Engineer: A histidine on a helix of our target, a bacterial flavin reductase like domain-containing protein, sits where the nanobody's CDR1 and CDR2 meet.

The target is: MLSETGTQFFGYYPGTVALVTAEHAGVRNVMAAGWHTALSAQPPMYGVLIGRERATHGLVAGSGTFGINFLPASHAKPIQGTGVLSLHDLPQKDKLTRLGLQTLPDAPLALADAYLYYRCRVIQTVPTGDHDLFVGEVLEVRHDPTFYDDRRLFTGEAAVYLGRSSYVKTTQGREIYLPESFD

The starting nanobody is: EVQLLESGGGEVQPGGSLRLSCAASGFTFSDYAVSWYRQAPGKQREWVSTIYFTGFTNYAESVKGRFTISRDNAKNTLYLQMSSLRAEDTAVYYCAKAEDNREEIHGPSDFYWGQGTLVTVKP

Analyst: The structures and binding effects here are a model's predictions, plausible but unmeasured. Numbering is sequential along each chain, and the parent is the best design so far.

Engineer: Take serine in place of Thr50, leucine in place of Tyr52, aspartate in place of Glu103 and arginine in place of Gly107. Tyr52 hydrogen-bonds to target Arg52 and His57, Glu103 to target Gln80 and Ser165, and the others only graze the surface. Is this likely to hurt?

Analyst: Yes, predicted binding falls sharply. The model cannot place this variant reliably, so contacts single out no culprit.

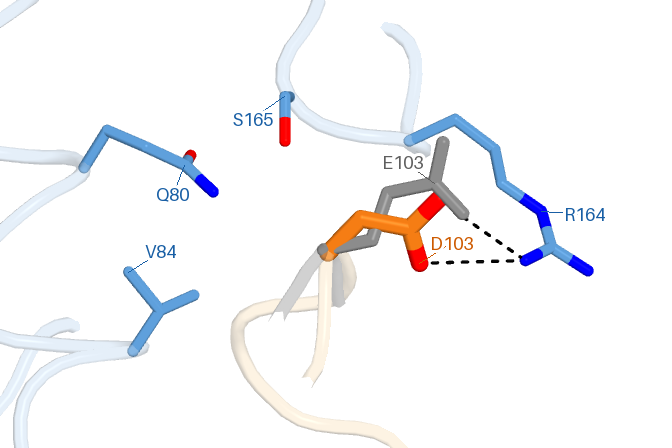
Aspartate (orange) in place of Glu103 (gray), with target Gln80, Arg164 and Ser165 in blue. Here and below, any dashes link polar atoms that lie close in one sampled model; the text goes by what most predictions agree on, which may be fewer bonds.

Engineer: In CDR3, Glu104 hydrogen-bonds to target Tyr161 and the Arg164 backbone. Can aspartate in its place out-bind the parent?

Analyst: Yes, it is predicted to, and we keep it. It retains only the Tyr161 bond, but binder Arg102 gains a salt bridge to target Glu53, so the benefit may be indirect.

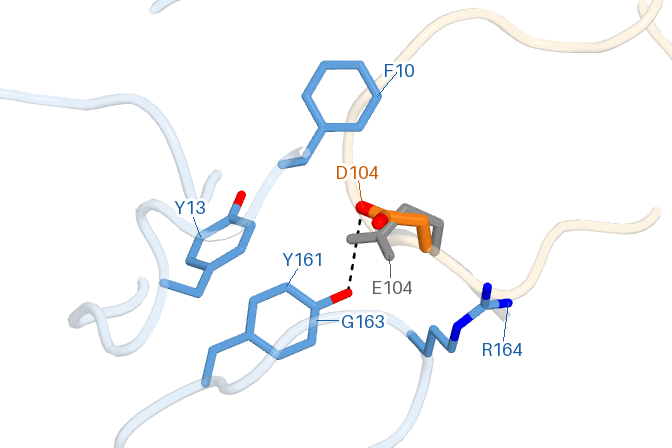
Aspartate in place of Glu104, with target Tyr161 and Arg164.

Engineer: Consider tryptophan in place of Tyr52, lysine in place of Arg102, glycine in place of Ser109 and leucine in place of Phe111. Tyr52 lies against target His57 and Gly58, and the rest contact target Glu53. Does this cost anything?

Analyst: Yes, much of the predicted binding is lost, and no dependable pose emerges. Crowding at His57 or a looser hold on Glu53 could contribute, but neither is isolated.

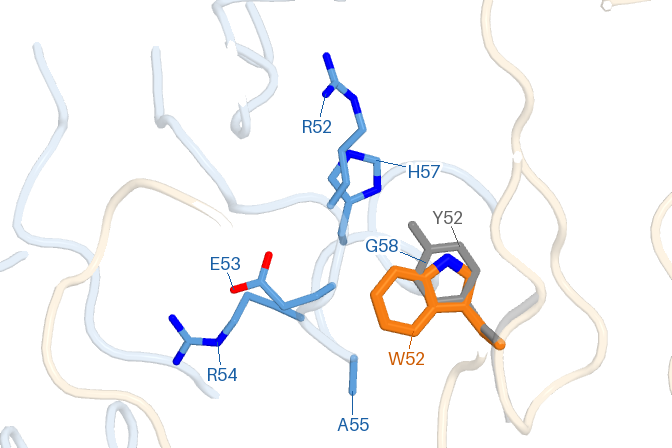
Tryptophan in place of Tyr52, laid onto the parent's pose, with target Arg52, His57 and Gly58.

Engineer: Phe56 in CDR2 rests on target His24, Ala61 and Gly62. Is valine in its place likely to hurt?

Analyst: No, it should actually help, and it carries forward. Valine only brushes that patch, while binder Asn58 and Asp104 gain hydrogen bonds to target Asp132 and Arg164 respectively. Less bulk may let the nanobody settle better.

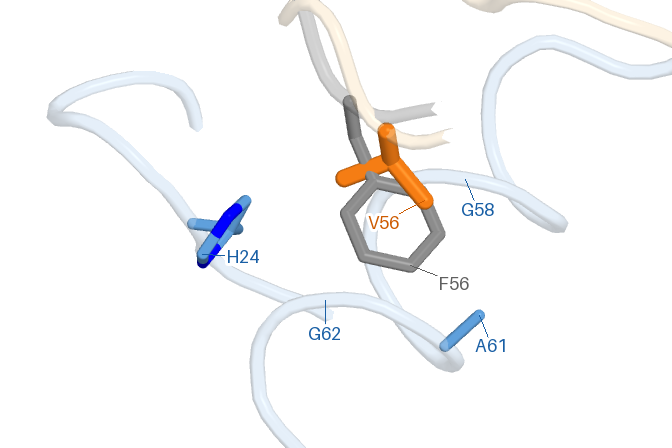
Valine in place of Phe56, with target His24, Ala61 and Gly62.

Engineer: Ala33 in CDR1 hardly reaches target Glu53. Can threonine in its place beat the parent?

Analyst: Yes, by prediction, and this becomes the parent. Threonine lies against the target's helix histidine, His88, and hydrogen-bonds to it through backbone and side chain, which probably explains the gain.

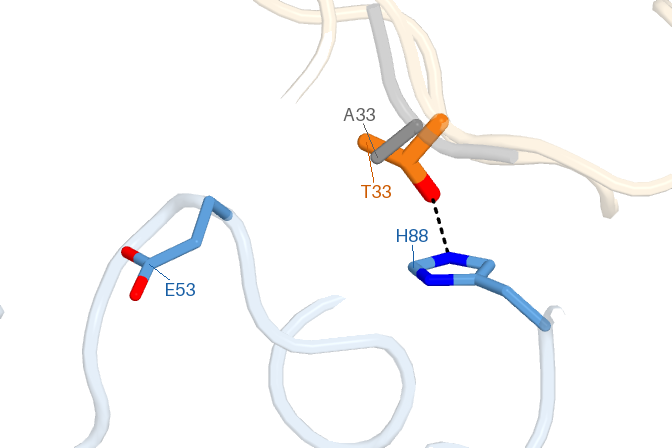
Threonine in place of Ala33, with target Glu53 and His88.

Engineer: Does restoring glutamate in place of Asp104, which bonds to target Tyr161 and touches Arg164, cost anything?

Analyst: No, predicted binding holds, and the parent stays. Glutamate bonds to the Arg164 backbone, but binder Glu103 loses its salt bridge to that arginine. Aspartate's earlier advantage apparently depends on context.

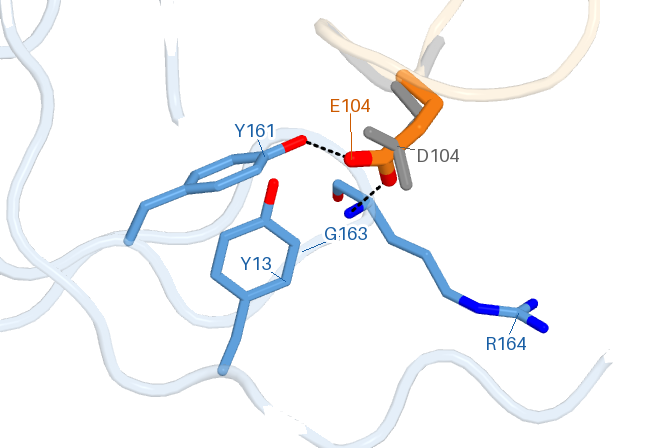
Glutamate in place of Asp104, with target Tyr161 and Arg164.

Engineer: Take leucine in place of Asp31, valine in place of Asn58, glutamine in place of Asp104 and asparagine in place of His106. On the target, the old residues bond respectively to Lys93, Asp132, Tyr161, and the Gly34, Trp35 and His131 cluster. Is this likely to hurt?

Analyst: No, it should help, and all four carry forward. Leu31 rests on target Pro91 and Lys93, Val58 grazes Ala61, Gln104 leans on Arg164, and Asn106 keeps histidine's hydrogen bonds. Binder Asp100 gains bonds to target Ser86 and His88. No single change can take the credit.

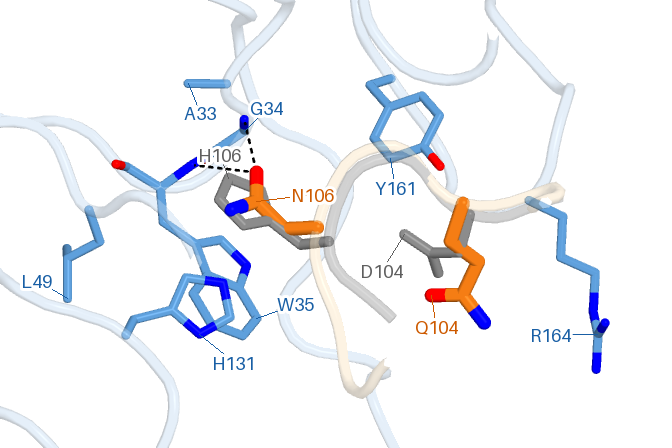
Asparagine in place of His106 and glutamine in place of Asp104, with target Trp35, His131 and Arg164.

Engineer: Ser109 in CDR3 hydrogen-bonds to target Glu53. Can glutamine in its place out-bind the parent?

Analyst: No, it is predicted to fall short. Glutamine touches Glu53 without bonding, and binder Asp100 loses its bonds to target Ser86 and His88. A short hydroxyl side chain seems better placed for that carboxylate.

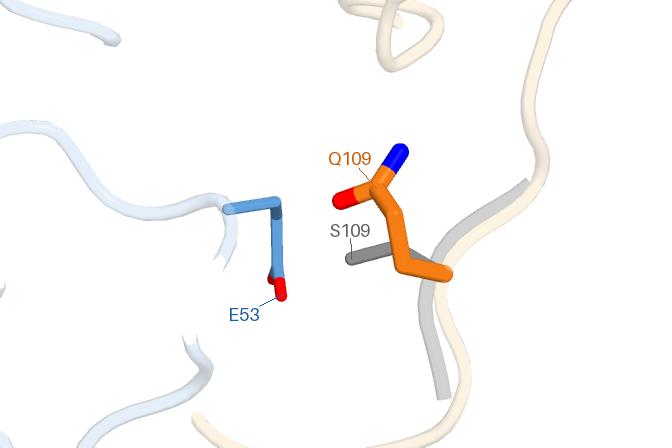
Glutamine in place of Ser109, with target Glu53.

Engineer: Does tyrosine in place of Leu31, which rests on target Pro91 and Lys93, cost anything?

Analyst: No, modelled binding holds, and leucine stays. Tyrosine makes the same contacts, suggesting either side chain can cover the proline ring and lysine's hydrocarbon stem.

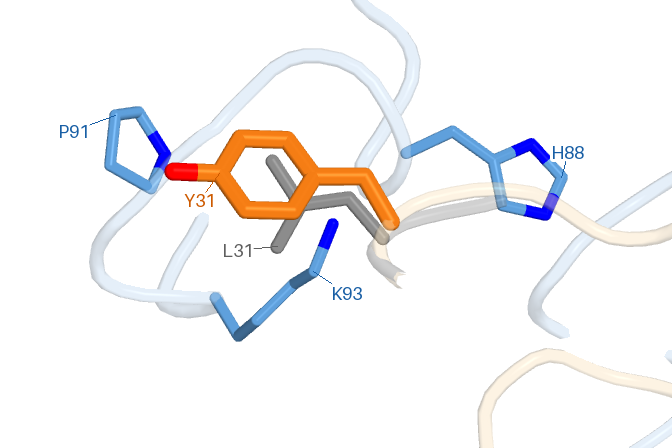
Tyrosine in place of Leu31, with target Pro91 and Lys93.

Engineer: Tyr32 in CDR1 lies against target His88 and hydrogen-bonds to Asp89. Is phenylalanine in its place likely to hurt?

Analyst: Yes, predicted binding weakens. The ring still meets His88, but the Asp89 bond goes, and binder Asp100 loses hold of His88. The missing hydroxyl is the likely cause.

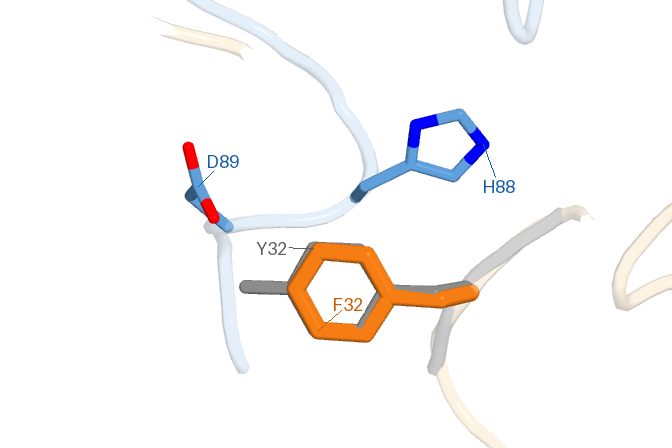
Phenylalanine in place of Tyr32, with target His88 and Asp89.

Engineer: Can isoleucine in place of Tyr32, at that same His88 and Asp89 contact, beat the parent?

Analyst: No, it is expected to fall short. It touches His88 but loses the same bonds as phenylalanine, so hydrophobic contact alone seems insufficient.

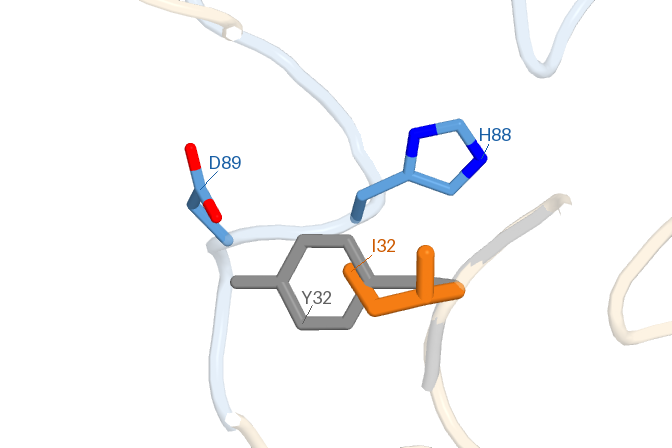
Isoleucine in place of Tyr32, with target His88 and Asp89.

Engineer: Glu103 in CDR3 forms a salt bridge with target Arg164, and its backbone bonds to Gln80. Does aspartate in its place cost anything?

Analyst: No, computed binding holds, and the parent stays. Both interactions survive, so either acid seems to serve. This change alone probably doesn't explain the first variant's loss.

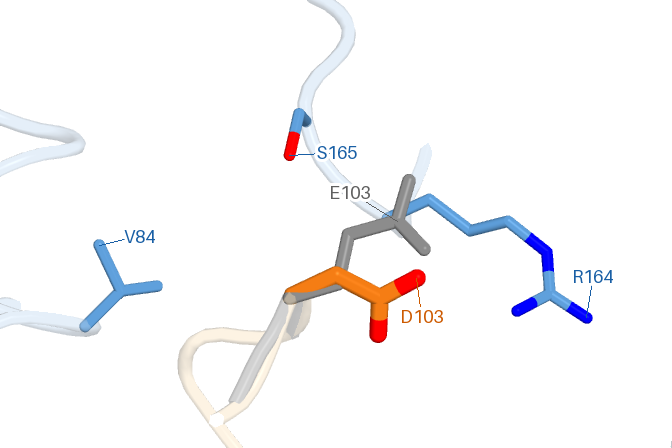
Aspartate in place of Glu103, with target Arg164 and Ser165.

Engineer: Asn106 in CDR3 bonds to target His131 and the backbone of Gly34 and Trp35. Is restoring histidine in its place likely to hurt?

Analyst: No, the predicted interaction stays about the same, and asparagine remains. Histidine still touches Trp35 and bonds instead to target Tyr13, perhaps an even trade.

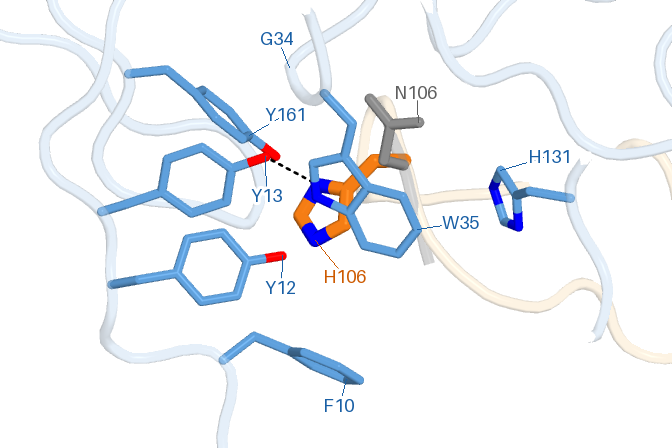
Histidine in place of Asn106, with target Tyr13, Trp35 and His131.

Engineer: Can valine in place of Asn106, with those same bonds at stake, out-bind the parent?

Analyst: No, the prediction is a tie, so the parent stands. Valine nestles against target Tyr13, Trp35 and Tyr161, and contact with these rings may offset the lost hydrogen bonds.

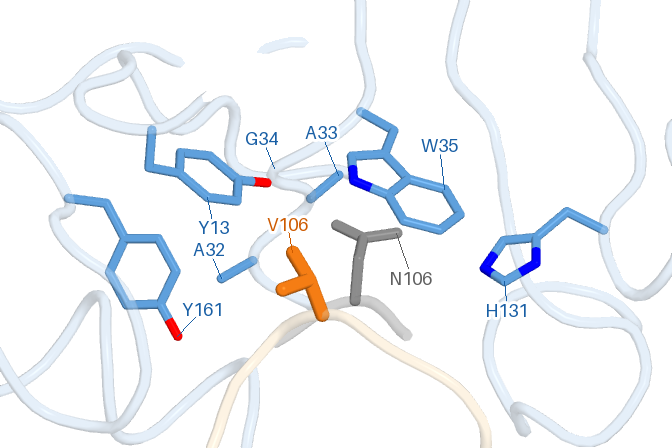
Valine in place of Asn106, with target Tyr13, Trp35 and Tyr161.

Engineer: Consider aspartate in place of Leu31, phenylalanine in place of Val56, proline in place of Ile105 and glycine in place of Asn106. Ile105 sits among target Val17, Ala32, Gly83 and Tyr161, its backbone bonding to Arg54 and Tyr161. The others touch target Pro91, Gly62 and Trp35 respectively. Does this cost anything?

Analyst: Yes, the predicted loss is large. Pro105 loses Val17, Gly83 and those backbone bonds, though it bonds to target Gly34. Gly106 leaves Trp35, Asp31 leaves Pro91, and Phe56 adds target Ala61. Proline lacks a backbone NH and glycine is flexible, so CDR3 may rearrange, but the changes aren't separated.

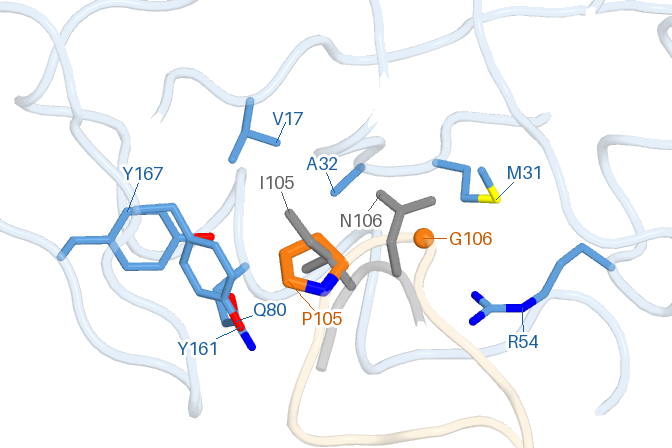
Proline in place of Ile105 and glycine in place of Asn106, with target Val17, Ala32 and Tyr161.

Engineer: Again take aspartate in place of Leu31, proline in place of Ile105 and glycine in place of Asn106, now with glutamate in place of Gln104, which leans on target Arg164. Is that likely to hurt?

Analyst: Yes, predicted binding drops steeply. Glu104 bonds to target Tyr161, but Pro105 again misses Val17, and binder Arg102 and Asp100 lose bonds to target Glu53 and His88, as in the previous variant. Suspicion falls on the three shared changes.

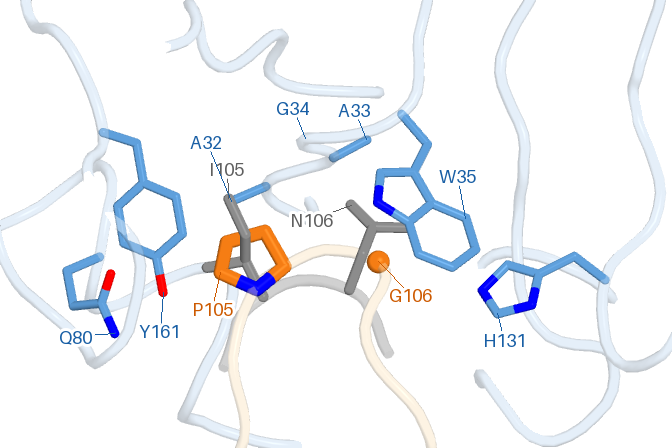
Proline in place of Ile105 and glycine in place of Asn106, with target Ala32, Trp35 and His131.

Engineer: Can glutamate in place of Gln104 alone, beside target Arg164, beat the parent?

Analyst: No, it ties in the model. It bonds to target Tyr161 and the Arg164 backbone, while binder Glu103 loses its salt bridge, possibly cancelling the gain.

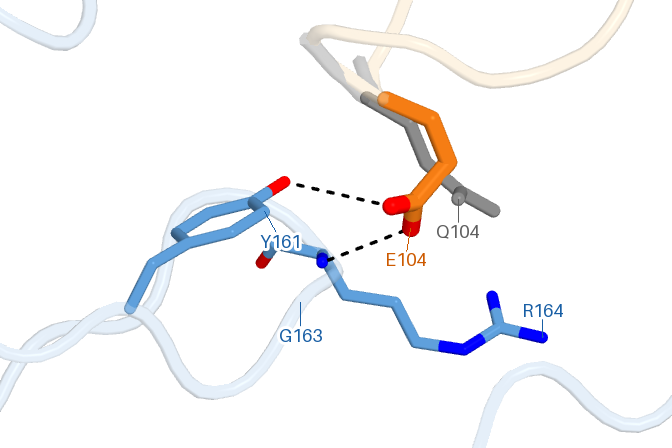
Glutamate in place of Gln104, with target Tyr161 and Arg164.

Engineer: Which design is best overall?

Analyst: The one carrying Leu31, Thr33, Val56, Val58, Gln104 and Asn106. It is predicted to bind far better than the start, with a confidently modelled interface.

Its sequence is: EVQLLESGGGEVQPGGSLRLSCAASGFTFSLYTVSWYRQAPGKQREWVSTIYFTGVTVYAESVKGRFTISRDNAKNTLYLQMSSLRAEDTAVYYCAKAEDNREQINGPSDFYWGQGTLVTVKP

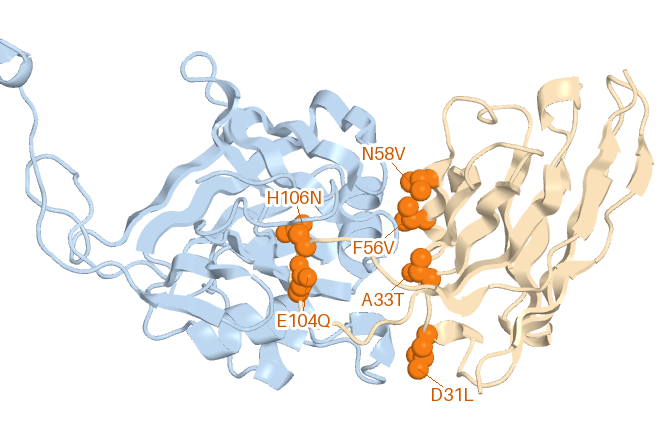
The final complex, target pale blue and binder pale orange, with side chains that differ from the start as orange spheres.

Engineer: What does this target want from a binder?

Analyst: Around target His88 and Asp89, the predictions favor side chains that both pack and offer a hydroxyl, namely binder Tyr32 and Thr33. At target Glu53 they favor the short, hydrogen-bonding Ser109, and at binder position 56, valine over phenylalanine. The binder's aromatic Tyr52 and Phe111, cationic Arg102 and hydrophobic Ile105 look worth keeping, though they are changed only in combinations.

There is latitude elsewhere in the binder: leucine or tyrosine at 31, either acid at 103, glutamine or glutamate at 104, and asparagine, histidine or valine at 106. The predictions disfavor removing the hydroxyl at 32, glutamine at 109, and combining Pro105 and Gly106 with Asp31.